Binder design against an Oceanobacillus DUF2487 protein

The target is a DUF2487 domain-containing protein from Oceanobacillus.

Target sequence: MKWTKEDINTYGGAKEFVDTLIIPLSPFQIVNTSESKKLSSQYEEMNILVKELEKELMGRVLLTPNYTYLKTTDKKAEVQRINEWTSHVKELPFEHVIFITFDPSWRKESQNLDGEVVWLPAIQLDSSNSNEIQRIIREQVGQTVELIRSFW

Starting minibinder: QSFLDFFADFDFEELFASAKSPRKLHLARFYFQQSLLALEYSGEDSPEAIKVVQRIYKLYDKALEKR

The two are predicted to dock like this:
């Protein structure tokens, strides 16, 4: 299930089967252009990754909109806001809440987040070879699907 | 952004030292798999980058033996 009107129409009759929530955590900053180029590329990669994860895990997963935060935010304050998302679904049959991020700083907050933090390296290739990039993302998707299924 | 910088902020020794549960062991395996992917496609082939991956492998292999 994705955050679309079509999938939400289906979700209303399938809530008991959707027990895994995936929340992508995506940073934003626009002051330093070199860093903005890096983060915008990671944002595009994250959106490809989580779309493929939902497709492979179809029937058990709700993929939320990205949780977007300032890169320079106080992560401890941000934890409190993120945990409200987990609290929001408390009455629904979610057994697993998964935060997916390329930002390693969330690993340090994992004990304070109400869910499992899955941190990944973003794919950083200097080549323009789109076939190579697609192959790497597919490998990363497969390995992440295997990890998520191991939580079930 | 280099391969080494990416893995410098992650405490693999803490993760693998606590890998007694099936969940933590699956996480440890996952991070080893990510290190192999990142090395293969980072464009970095330095001896230092290879040593980082070899270190992660040794930690993972040791965690499997403790299980």
């Amino acid at each position: 299930m994705k955050w679309t009107k079509e999938d939400i129409n289906t979700y209303g009759g399938a809530k008991e089967f959707v027990d895994t929530l995936i929340i992508p955590l995506s940073p934003f900053q626009i002051v330093n252009t070199s860093e903005s180029k890096k983060l915008s590329s990671q944002y595009e990669e994250m959106n490809i990754l989580v779309k493929e994860l939902e497709k492979e895990l179809m029937g058990r997963v709700l993929l939320t909109p990205n949780y977007t935060y300032l890169k320079t935010t106080d992560k401890k304050a941000e934890v409190q806001r993120i945990n409200e998302w987990t609290s929001h679904v408390k009455e629904l049959p979610f057994e697993h809440v998964i935060f997916i991020t390329f930002d390693p700083s969330w690993r340090k907050e994992s004990q304070n987040l109400d869910g499992e933090v899955v941190w990944l390296p973003a794919i950083q290739l200097d080549s323009s070879n789109s076939n190579e990039i697609q192959r790497i993302i597919r490998e990363q998707v497969g390995q992440t699907v295997e990890l998520i299924r191991s939580f079930w | 952004q280099s391969f080494l910088d990416f893995f410098a902020d992650f405490d693999f020794e803490e993760l693998f030292a606590s890998a007694k549960s099936p969940r933590k062991l699956h996480l440890a395996r996952f991070y080893f798999q990510q290190s192999l992917l990142a090395l293969e496609y980072s464009g970095e082939d330095s001896p230092e980058a290879i040593k980082v991956v070899q270190r992660i492998y040794k930690l993972y292999d040791k965690a499997l033996e403790k299980r």

All structures and binding outcomes here are predicted by computation, and none comes from an experiment.

The first variant, Q34R/Y41L, brings a large predicted loss against the starting design. Both positions lie on the binder's third helix, where Q34 rests on target P121 and hydrogen-bonds to Q140 and Q143, and Y41 leans on target I136. The variant cannot be placed reliably on the target. A long, charged arginine may not reproduce the glutamine's hydrogen bonds, and leucine has less reach than tyrosine, but either substitution could be responsible. The starting design remains the baseline.

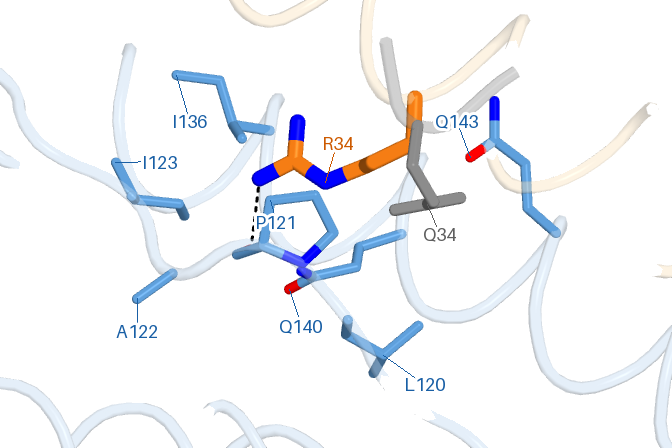
Q34R near target P121, Q140 and Q143, with the old side chain in gray, the new one in orange and target residues in blue. Only one of the repeated predictions is pictured each time, with dashes for its possible hydrogen bonds; the description keeps to bonds found in a majority of the models.

With F30L, the modelled interface deteriorates sharply. Binder F30, also on the third helix, fits among target V118, L120, Q143, T144 and L147, bridging a strand and a helix. With leucine, no convincing binding mode emerges. Since leucine is also hydrophobic, the site probably needs the size or flat shape of the ring as well.

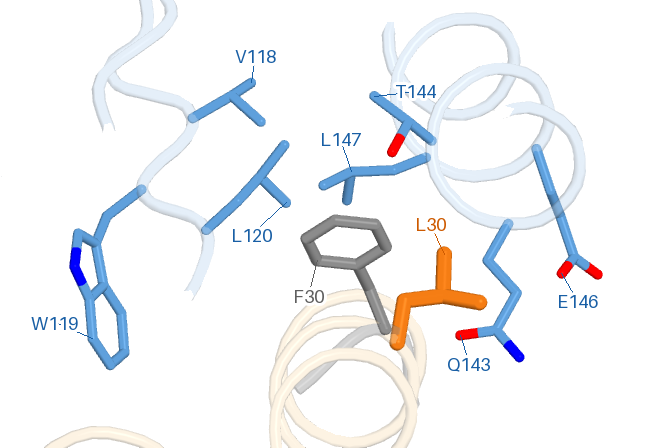
F30L among target V118, L120, Q143, T144 and L147.

L27Q is less likely to bind, by the model. About a turn before F30, binder L27 lies against target L147, whereas glutamine only grazes E116, V117 and L147. The salt bridge from binder R29 to target E146 also disappears. A polar amide seems a poor replacement for leucine-on-leucine packing.

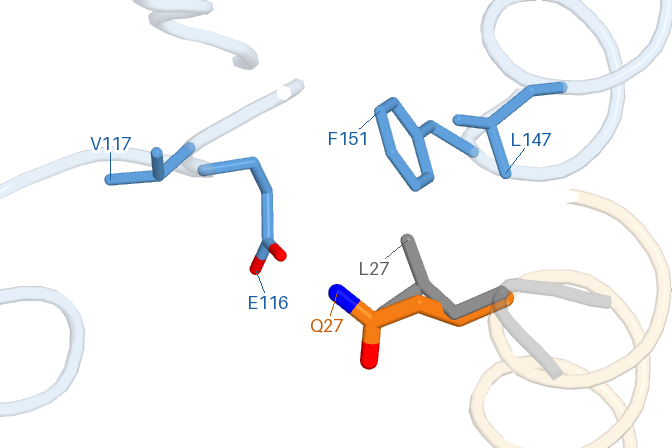
L27Q beside target E116, V117 and L147.

For F30E, predicted affinity falls steeply. The contacts of the binder's ring give way to a complex the model cannot position with confidence. Glutamate would put a negative charge among target V118, L120 and L147, where shedding water is costly, although the leucine result suggests that losing the ring is damaging enough.

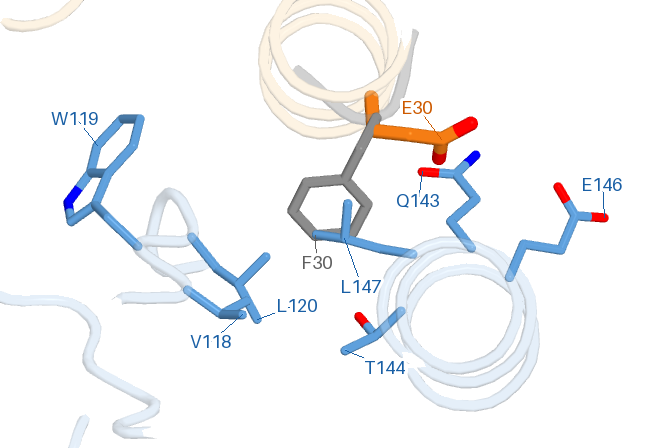
F30E facing target V118, L120, T144 and L147.

L37I gives a predicted gain and becomes the baseline. On the third helix, leucine contacts target E139 and Q140, while isoleucine contacts P121 and Q140. Branching closer to the backbone may suit the space beside the proline. The binder's first helix also adjusts, with F3 reaching target W119 and D5 and F6 reaching P104. Binder F6 leaves target P121, F10 leaves W119, and E40 gives up its salt bridge to R135, so the benefit may reflect a general reseating.

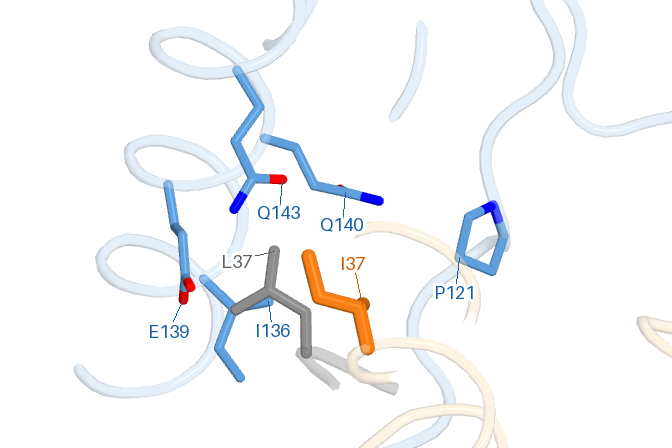
L37I next to target P121, E139 and Q140.

The modelled interface improves with R29K/V53A, and both substitutions are carried forward. In the L37I baseline, binder R29 no longer holds a stable contact, and lysine restores the salt bridge to target E146. Position 53, on the binder's fourth helix, has no lasting contact as either valine or alanine. A backbone hydrogen bond between binder Y41 and target Q124 is lost. The restored charge pair is a plausible explanation, but alanine's preference for helices could also help, and the two are not tested separately.

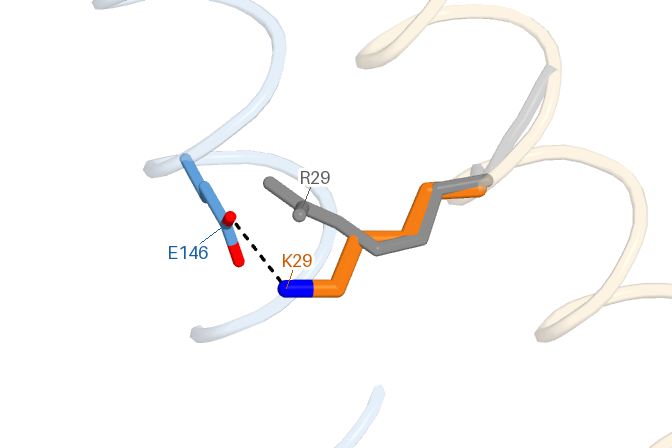
R29K with target E146.

The predicted effect of F6W/H26Y is negative. Binder F6 sits against target P104, R107 and W119 and makes a backbone hydrogen bond to R107, while tryptophan lies against P121 instead. Binder S2, F3 and D5 lose their contacts too. On the third helix, tyrosine keeps the contact of H26 with target S150 and adds E146. The larger ring at position 6 may displace the first helix, though the tyrosine could share the blame.

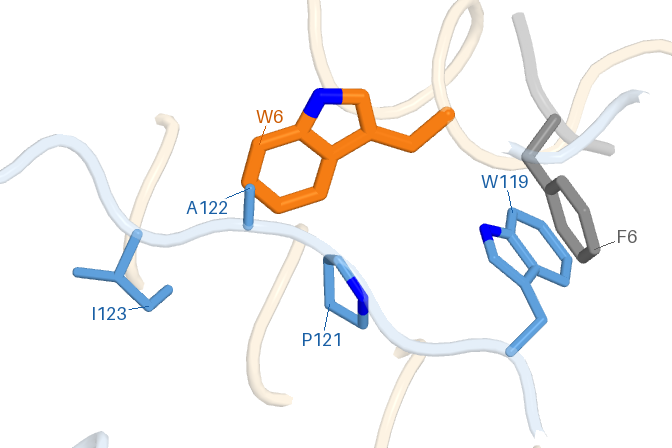
F6W with target W119, P121 and A122, the old binder overlaid on the new pose.

S2W/F3W is much less likely to bind, by the model. At the start of the first helix, binder S2 touches target P104 and F3 touches W119. W3 keeps that partner, but W2 lies across W119, P121 and A122. Binder D5 leaves target P104, and on the third helix Q34 and I37 both lose hold of Q140. The added bulk appears to find new surface at the expense of the established fit.

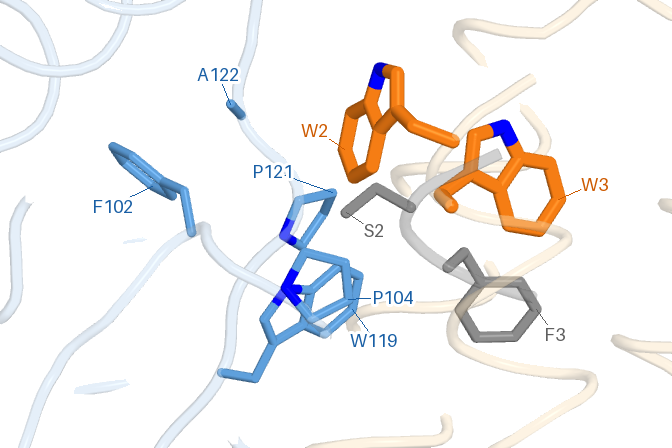
S2W/F3W near target P104, W119, P121 and A122.

Predicted affinity falls with A38M/Y41F, toward the end of the third helix. Methionine touches target P121, as alanine does. Phenylalanine keeps target I136 and adds I123 but, lacking a hydroxyl, drops the hydrogen bond that Y41 makes to R135 in this baseline. Binder I37 comes off P121, and S2 and F3 lose their contacts. Crowding at the proline, the missing hydroxyl or both could account for the result.

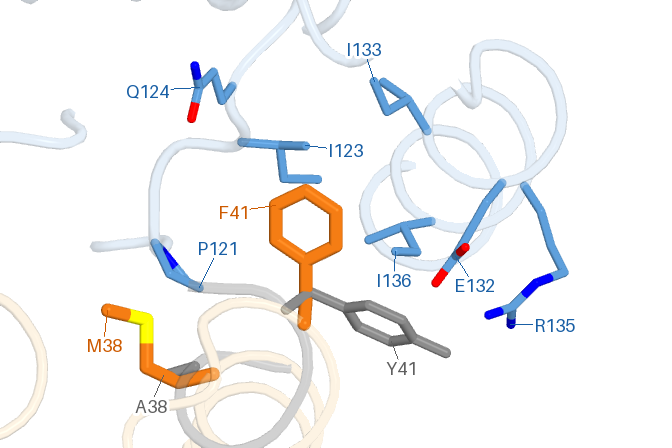
A38M/Y41F with target P121, I123, R135 and I136.

A38W/S42W produces a large predicted loss. W38 still meets target P121, while in the following binder loop the hydrogen bond from S42 to the backbone of target A122 is exchanged for tryptophan packing on Q124. Binder I37 again loses P121, and S2 loses P104. Both variants that enlarge position 38 pull I37 off the proline, which suggests limited room, although each carries a second substitution.

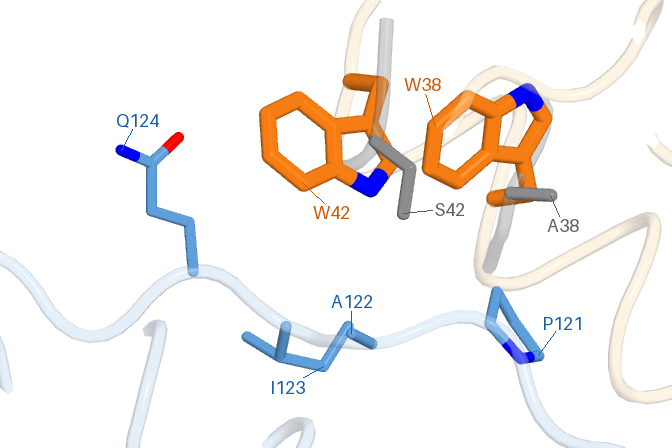
A38W/S42W along target P121, A122 and Q124.

With D9S/L27K, the modelled interface deteriorates. Binder D9, in the loop after the first helix, only brushes target R107, and serine touches P104 instead. Lysine at 27 trades packing on target L147 for a salt bridge to E116. Binder S2, F3 and D5 lose their contacts, and E40 approaches target E132, a like charge. The new salt bridge is not enough, and together with L27Q this points toward a nonpolar residue at 27, though D9S may contribute.

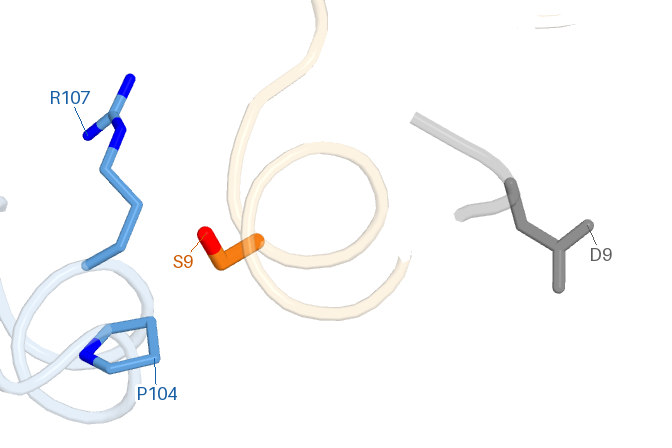
D9S near target P104 and R107, the old binder overlaid on the new pose.

H26N has a negative predicted effect. Asparagine touches target S150 just as histidine does, and binder Y41 even regains its backbone hydrogen bond to target Q124. The contacts do not explain the loss.

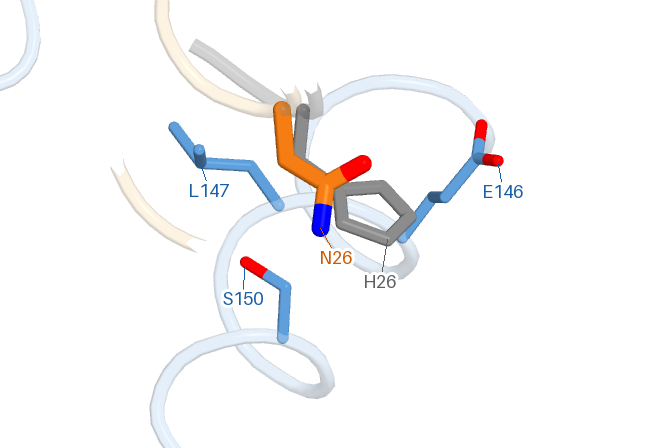
H26N beside target E146, L147 and S150.

F6V lowers predicted affinity. Valine retains target W119 but loses P104 and R107, including the backbone hydrogen bond, and binder S2, F3 and D5 disengage. Binder D9 picks up target K108, while E40 pairs with R135 but also nears the negative E132. Valine is probably too short to span the phenylalanine's site, and it is less comfortable in a helix.

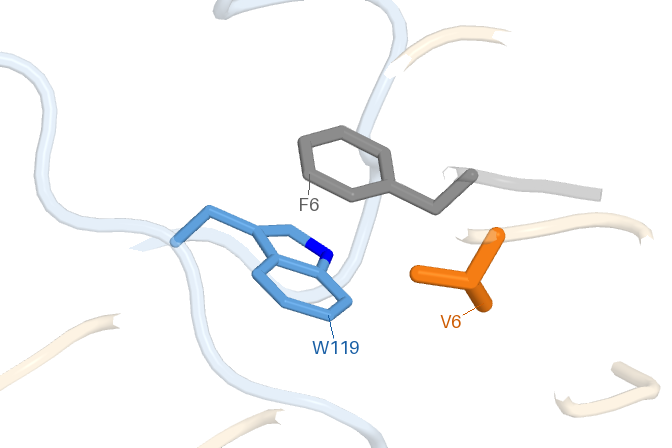
F6V at target W119, the old binder overlaid on the new pose.

For F30Q/Q34P, the predicted loss is severe, and no dependable bound arrangement is found. The variant removes the binder's ring from beside target V118, L120 and L147, along with the amide that hydrogen-bonds to Q140 and Q143. Proline is also likely to distort the third helix. The effects cannot be separated, but the outcome matches the other replacements of F30.

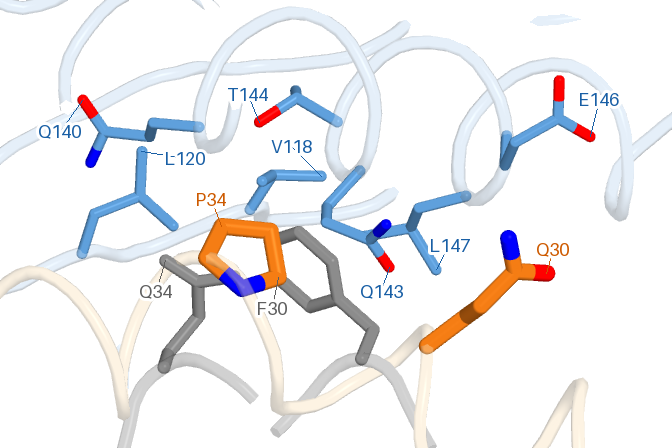
F30Q/Q34P facing target V118, L120, Q140, Q143 and L147.

A28L/D45E is more likely to bind, by the model, and becomes the baseline. Neither position 28 on the third helix nor 45 in the following loop makes a sustained target contact, before or after. Binder Y41 recovers its backbone hydrogen bond to target Q124, while Y31 loses its packing and hydrogen bond with W119. The recovered bond also appears with H26N, so it is a weak explanation. An effect on the binder's own fold is possible, but the contacts leave the cause open.

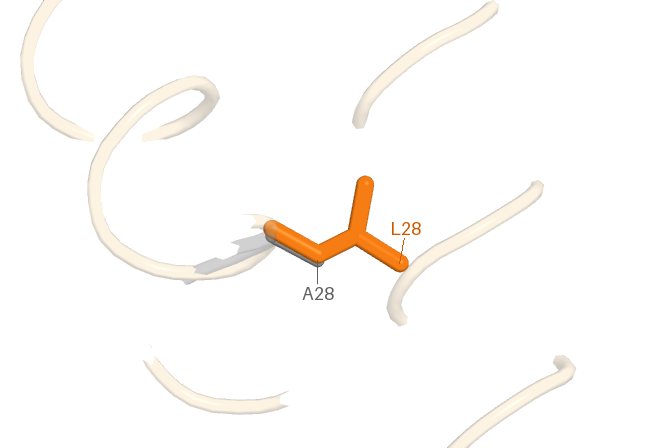
A28L, with no target residue near enough to be drawn.

With F6V/F10M, predicted affinity drops steeply. This time valine keeps target P104, W119 and the backbone hydrogen bond to R107, losing only the packing against R107. Methionine, in the loop after the first helix, touches R107 as F10 does. Binder F7 gains target W119, but S2 and D5 leave P104, and A8 loses its backbone hydrogen bond to R107. Removing both rings may loosen this end of the binder. The loss is larger than for F6V alone, but the baselines differ, so the share due to F10M is uncertain.

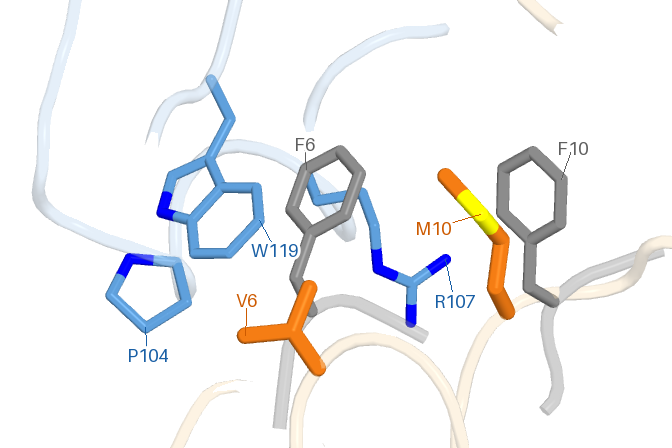
F6V/F10M with target P104, R107 and W119.

The best design carries A28L/R29K/L37I/D45E/V53A. It has a confidently modelled interface and is predicted to bind far better than the starting design.

Final sequence: QSFLDFFADFDFEELFASAKSPRKLHLLKFYFQQSLIALEYSGEESPEAIKVAQRIYKLYDKALEKR

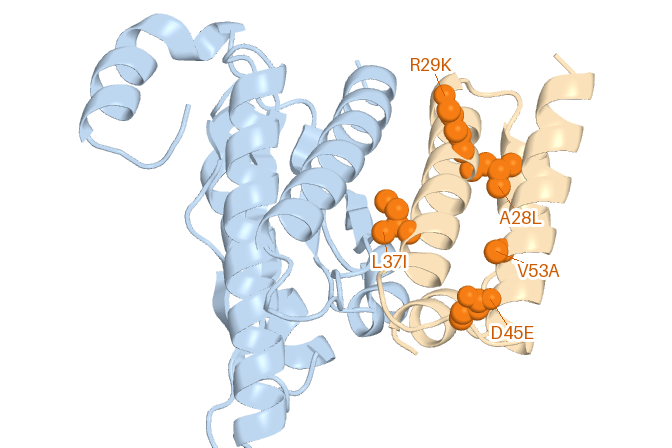
The final complex, with the target in pale blue, the binder in pale orange and side chains that differ from the start as orange spheres.

The predictions favor a binder whose third helix carries the interface, centered on phenylalanine at 30 against target V118, L120 and L147. Around it, they favor leucine at 27 for target L147, isoleucine at 37 for P121 and Q140, and histidine at 26 beside S150. The first helix does best with phenylalanine at 6, spanning target P104, R107 and W119.

With support only from paired substitutions, the model also prefers glutamine at 34 for target Q140 and Q143, lysine at 29 for E146, tyrosine at 41 for I136, and small residues at 2, 38 and 42. Binder R23 pairs with target E116 in both the starting and final designs but is untested. The predictions argue against replacing F30, resizing F6, making position 27 polar, or adding bulk near target P121, even when the new side chain gains a contact of its own.